# Shaping a minibinder against TD and POZ domain-containing protein 1

A leucine sits at the heart of this binding site, presenting its hydrophobic side chain from a helix flanked by polar and charged residues. It belongs to our target, TD and POZ domain-containing protein 1 from Araneoidea, which we pair with a helical minibinder of 70 residues.

Target sequence: MLQFMYTADHRDLRWNSACQLYEAADKYEILSLKKICSSFLVSDLSVTNACELLDLFDMHQDADEKQVVQNFILKRDAEVFNSEEWKRFIETNTKLAADTMVLKYKK

Starting binder: NKEEKEIEKYKKEFEKEIEKAEKKPSKEELEKYLKSFIKFLEKTNTKNAEAIGELLVLANKLVELIEKEN

Co-folded model of the target and the binder:
Amino acid sequence: MLQFMYTADHRDLRWNSACQLYEAADKYEILSLKKICSSFLVSDLSVTNACELLDLFDMHQDADEKQVVQNFILKRDAEVFNSEEWKRFIETNTKLAADTMVLKYKK
Amino acid sequence: NKEEKEIEKYKKEFEKEIEKAEKKPSKEELEKYLKSFIKFLEKTNTKNAEAIGELLVLANKLVELIEKEN
């Protein structure tokens, strides 16, 4: 039985710290730290966090990691595109969602 | 194992430096600690995601202190 533990609403402190540190590393232009953080986040990439990571990497102009997440989404498209996370992502990040979907039909 | 003991030792040292920095914050010193921390992360065998995650928590706390001094 969970007792005020931070079993977390699907996140742990490490994930949130990595996201925050990634943003700070970009702001202060500490590229090695930015890569350490992005590598940690990508190692846990899943259907449920792909939209969050795509937004994060796009916002911070991380083209290489953005492509990694987009490729994951396209390989798992049936699961991702039917997810509640994706439906919300279309509403909040319409252009990025559309750009990603277009990649599915790229020659 | 040896890697885990080394990481734990570094965590305790880093926590002490954070405590010291909270009392007498210096942006220059905080940036020096962050640089040292990044060097440690680069040197560590990074296959232990749990350990890396714990170290990232500490590094983020250091960055919060740096931003507080802005």

All structures and outcomes here are computational predictions, not measurements.

The central leucine is the target's Leu21. Binder helix 3 runs across it, reaching from Arg14 to Lys27 of the target, while helix 2 covers the target's Ser32, Leu33 and Ile36. Each round alters the working design, meaning the best binder so far.

## Round 1: L56A and A59V

Both changes lie in helix 3. Binder Leu56 nestles against the target's Ala18, Leu21 and Phe40, and binder Ala59 also touches Leu21.

The predicted verdict on binding is much worse, and the pair is dropped. The variant has no reliable placement on the target. Shortening Leu56 may leave a hydrophobic cavity, and valine may crowd position 59, but the effects cannot be separated.

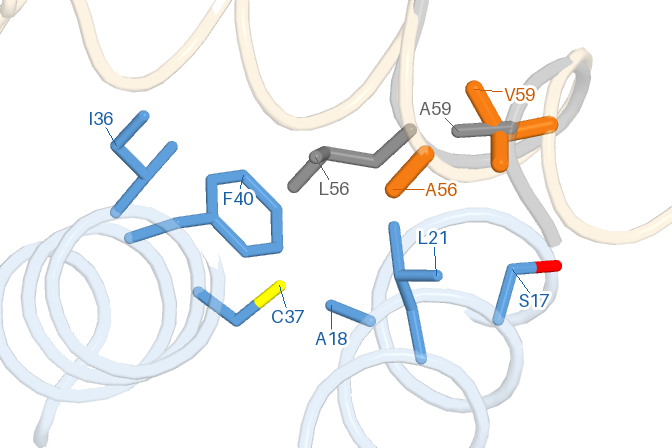
L56A and A59V, with old side chains in gray, new ones in orange and target residues, including Ala18, Leu21 and Phe40, in blue. Only one of the repeated predictions is pictured each time, with dashes for its possible hydrogen bonds; the text follows the consensus of the predictions, so the two can differ.

## Round 2: V57T and E67I

In helix 3, Val57 rests against the target's Leu13, Arg14 and Ser17, while Glu67 forms a salt bridge with target Lys27.

After these changes, the binder is expected to bind far more loosely, so neither is kept. No trustworthy arrangement of the complex emerges. Threonine puts a hydroxyl where a methyl group was, and isoleucine removes a charge; either could be responsible.

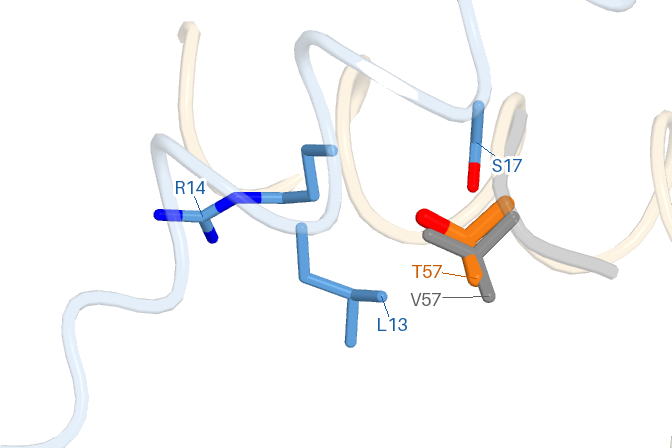
V57T beside the target's Leu13, Arg14 and Ser17.

## Round 3: E54D

Binder Glu54, in helix 3, only grazes the target's Arg14. Aspartate carries the same charge on a side chain one carbon shorter.

Once E54D is in the sequence, predicted affinity is higher, and the change joins the working design. Asp54 makes a salt bridge with Arg14, probably because the shorter chain positions its carboxylate better. Binder Glu50 also comes against Arg14, and binder Leu56 reaches target Cys37.

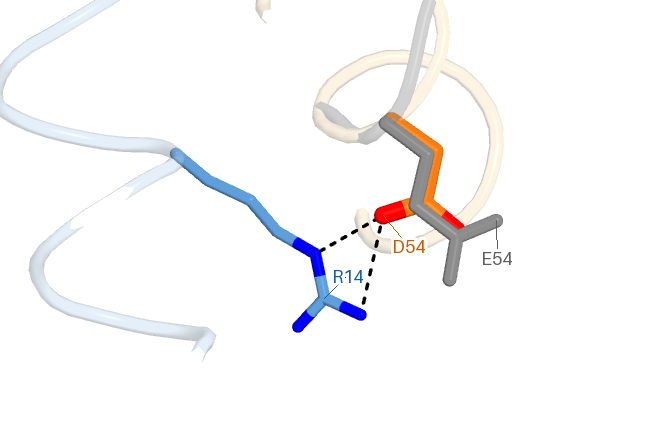
E54D beside the target's Arg14.

## Round 4: I52W

Ile52, in binder helix 3, leans on the target's Phe40. Tryptophan offers a larger, aromatic surface.

This variant is modelled to bind much less tightly than the working design, so isoleucine stays. Trp52 still meets Phe40, but binder Ile38 loses target Ile30, and Leu56 loses Cys37. The bulky ring plausibly pushes neighboring surfaces apart.

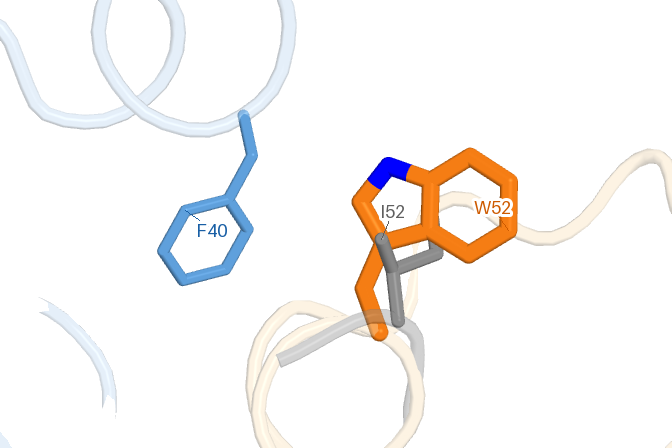
I52W beside the target's Phe40.

## Round 5: K39E and E42K

These changes swap charges in binder helix 2. Lys39 has no lasting partner on the target, whereas Glu42 touches and hydrogen-bonds to its Ser32.

By prediction, the double mutant should bind about as the working design does, and it is not adopted. Neither new residue holds a target contact, and binder Ile38 leaves target Ile30. The Ser32 hydrogen bond therefore seems dispensable, at least in this pairing.

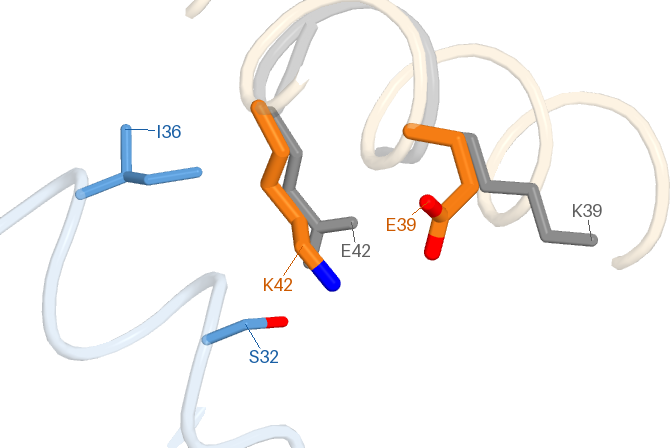
K39E and E42K, shown with the target's Ser32 and Ile36.

## Round 6: E67D

In the current working design, Glu67 near the end of helix 3 hydrogen-bonds to the target's Tyr28.

The computed verdict is weaker binding, and glutamate remains. Asp67 keeps the hydrogen bond, but binder Leu56 parts from target Cys37. Perhaps the helix must shift for the shorter side chain to reach. Compare position 54: the same substitution can have opposite effects in different surroundings.

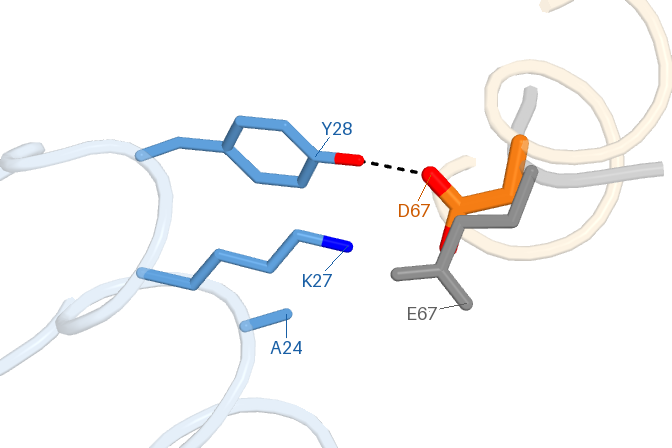
E67D with the target's Ala24, Lys27 and Tyr28.

## Round 7: A59R

Binder Ala59 sets its methyl group against the target's Leu21. Arginine is long and positively charged.

After A59R, the binder is predicted to hold far more loosely, and the change is discarded. Its position on the target becomes uncertain. The likely trouble is a large, charged group in a tight hydrophobic space, which also fits the possible crowding by valine in round 1.

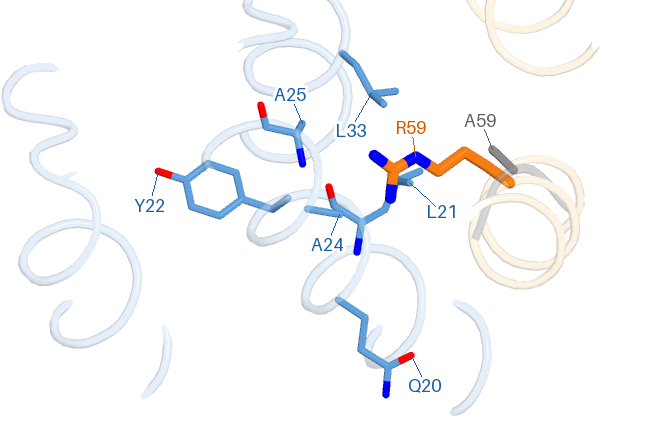
The A59R variant laid onto the working design's pose, with target residues including Leu21, Ala24 and Leu33.

## Round 8: E64P

Glu64, in binder helix 3, makes only glancing contact with the target's Gln20.

With proline here, computed affinity is lower, and the working design stands. Pro64 has no stable target contact. Binder Val63 gains target Ala24, but binder Ile38, Leu56 and Ala59 lose Ile30, Cys37 and Leu21, respectively. Proline lacks the backbone NH that a helix uses for hydrogen bonding, so distortion may explain these scattered effects.

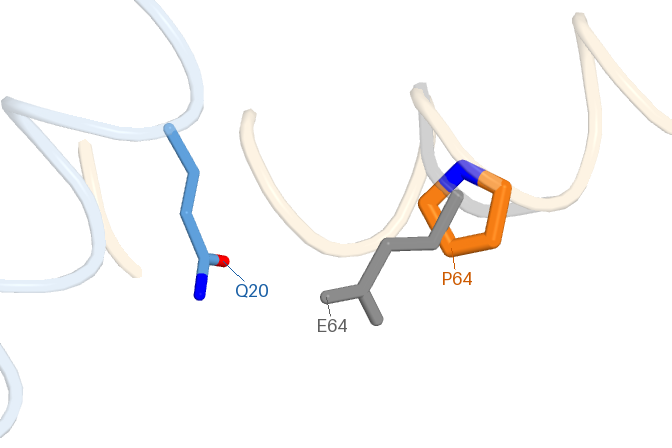
E64P near the target's Gln20.

## Round 9: E50L

Binder Glu50, early in helix 3, lies against the target's Arg14. Leucine replaces its acid with hydrocarbon.

The variant is predicted to bind less tightly than the working design and is set aside. Leu50 still touches Arg14, so contacts alone do not explain the loss. Glutamate may supply an electrostatic attraction that leucine cannot.

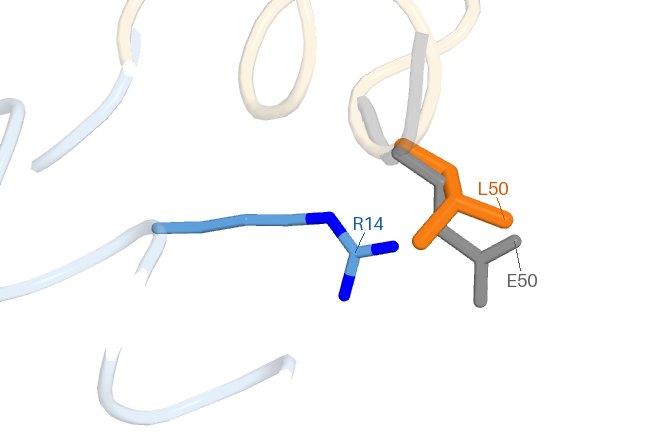
E50L beside the target's Arg14.

## Round 10: N60I

Midway along helix 3, binder Asn60 fits against the target's Ser17 and Leu21 and hydrogen-bonds to its Gln20.

The N60I mutant is expected to bind far less avidly, so asparagine is retained. Ile60 touches the same residues but cannot make that hydrogen bond. It may cover polar groups without satisfying them, and its branched shape may fit poorly.

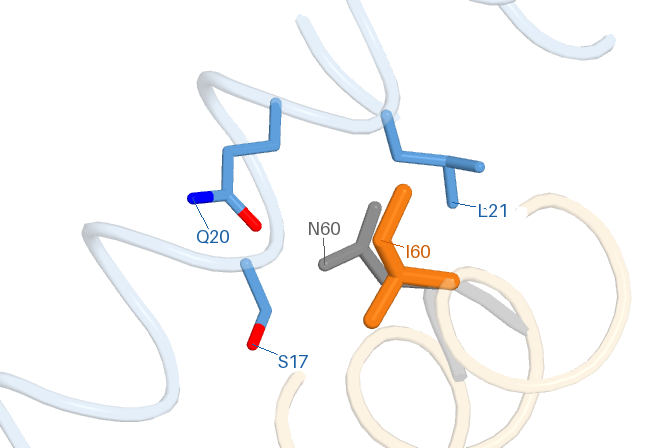
N60I with the target's Ser17, Gln20 and Leu21.

## Round 11: F37M and E64K

Binder Phe37, in helix 2, has no consistent contact with the target, and Glu64, in helix 3, just brushes target Gln20.

The modelled verdict is improved binding, and both changes are carried forward. Lys64 hydrogen-bonds to Gln20, Met37 stays off the interface, and binder Ile38 loses target Ile30. The new bond is an appealing explanation, but methionine could also help by adjusting the binder's own packing, so neither earns the credit alone.

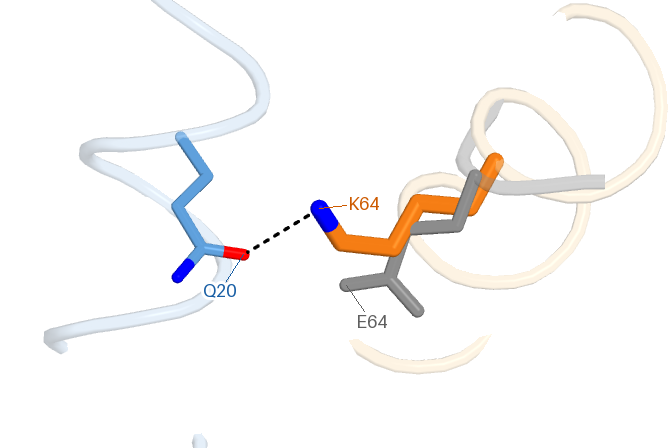
E64K beside the target's Gln20.

## Round 12: E50D

Binder Glu50 now has a backbone hydrogen bond with the target's Arg14, besides resting against it.

After E50D, the binder is expected to bind much as before, and Glu50 stays. Aspartate preserves both interactions and adds a salt bridge to Arg14, without evident benefit. Together with round 9, this suggests that negative charge matters more here than exact geometry.

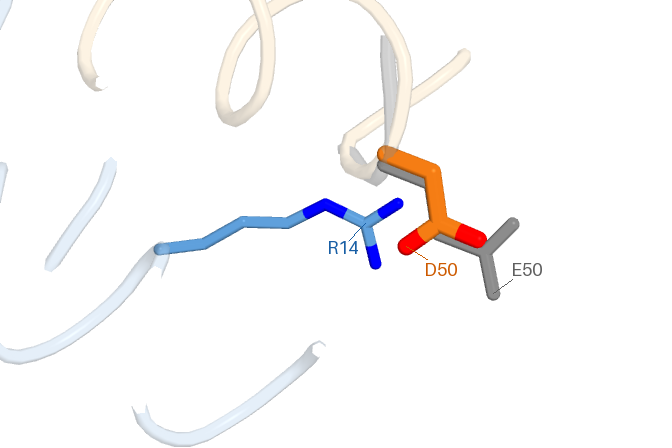
E50D beside the target's Arg14.

## Round 13: Y10K

Tyr10 belongs to binder helix 1 and makes no sustained contact with the target.

Once Y10K is in place, predicted affinity rises, and the working design takes the change. Lys10 has no regular target partner either, so the contacts leave this gain unexplained. An indirect effect through the binder's fold or overall charge is possible.

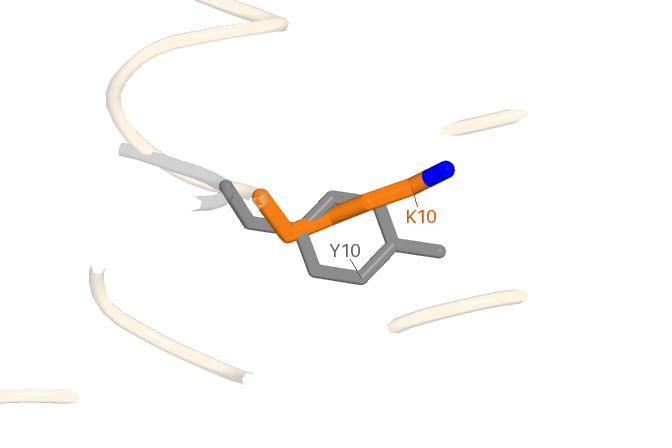
Y10K, with no target residue near enough to be drawn.

## Round 14: V63I

Val63, in binder helix 3, sits against the target's Leu21. Isoleucine extends it by one carbon.

The variant is computed to bind about as tightly as the working design, which keeps valine. Ile63 reaches target Ala24 and Tyr28 as well as Leu21, and binder Ala59 regains Leu21. There appears to be spare room here, but little reward for filling it.

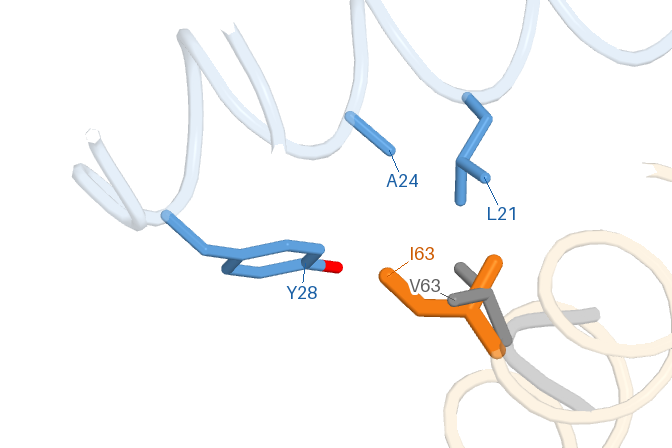
V63I with the target's Leu21, Ala24 and Tyr28.

## Round 15: L41D and E42D

In helix 2, binder Leu41 covers the target's Ile36, while Glu42 touches and hydrogen-bonds to target Ser32.

This mutant is predicted to bind much less avidly and is rejected. Neither aspartate maintains a target contact. Binder Ile38 slides from target Leu33 to Ile36, and binder Ile52 loses target Phe40. Since round 5 tolerates losing the Ser32 bond, the likelier culprit is Asp41, a charge facing a hydrophobic patch, although it is not tested alone.

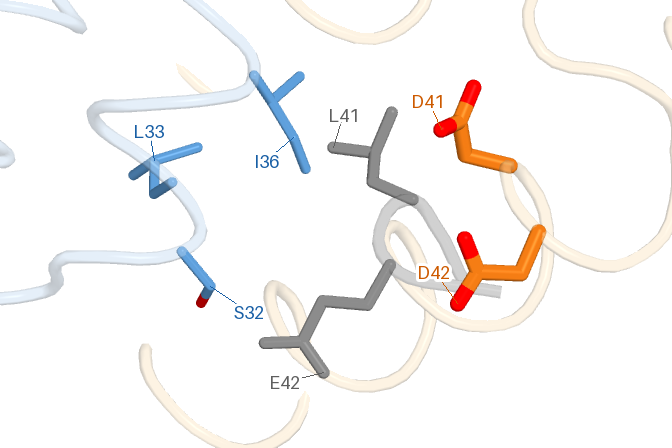
L41D and E42D with the target's Ser32, Leu33 and Ile36.

## Round 16: E42F

Binder Glu42, the hydrogen-bond partner of target Ser32, now becomes an aromatic residue.

The predicted verdict is worse binding, so glutamate stays. Phe42 lies against the target's Ser32 and Ile36 without a hydrogen bond. Lysine also gives up that bond in round 5 with no net cost, so the bulk or hydrophobicity of the ring may be the problem.

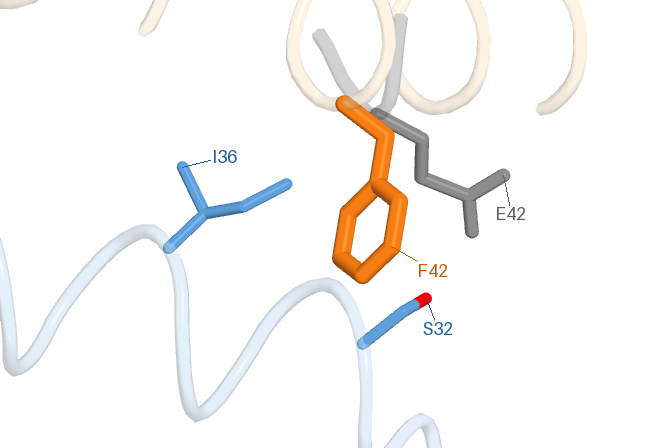
E42F beside the target's Ser32 and Ile36.

## The resulting design

The best design is the one from round 13. It carries Y10K, F37M, E54D and E64K, has a confidently modelled interface, and is predicted to bind far better than the starting binder.

Final binder: NKEEKEIEKKKKEFEKEIEKAEKKPSKEELEKYLKSMIKFLEKTNTKNAEAIGDLLVLANKLVKLIEKEN

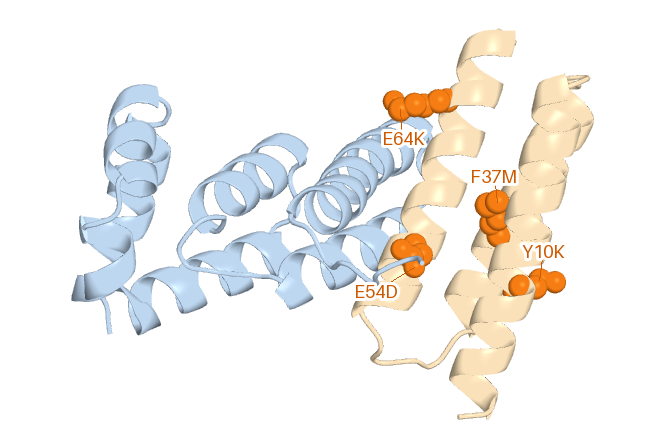
The final complex, with the target in pale blue, the binder in pale orange and side chains that differ from the start as orange spheres.

## What this target wants from a binder

The predictions favor a hydrophobic center built from aliphatic side chains. Binder Leu56 spans the target's Leu21, Cys37 and Phe40, supported by Ile52 on Phe40, Val57 on Leu13, and valine or isoleucine at position 63 on Leu21. From helix 2, Ile38 and Leu41 cover the target's Ile30, Leu33 and Ile36.

Around that center, they favor matched polar partners. Target Arg14 suits aspartate at binder position 54 and either acid at 50. Target Gln20 suits Asn60 and possibly Lys64, which is tested only alongside Met37. Target Tyr28 suits the longer acid, glutamate, at 67. Away from the interface, lysine is preferred to tyrosine at 10.

The predictions argue against bulky rings at binder positions 42 and 52, arginine in place of the small Ala59, proline within helix 3, and hydrophobic replacements at 50 and 60. Paired changes also caution against shrinking Leu56, making Val57 polar or putting a charge at 41.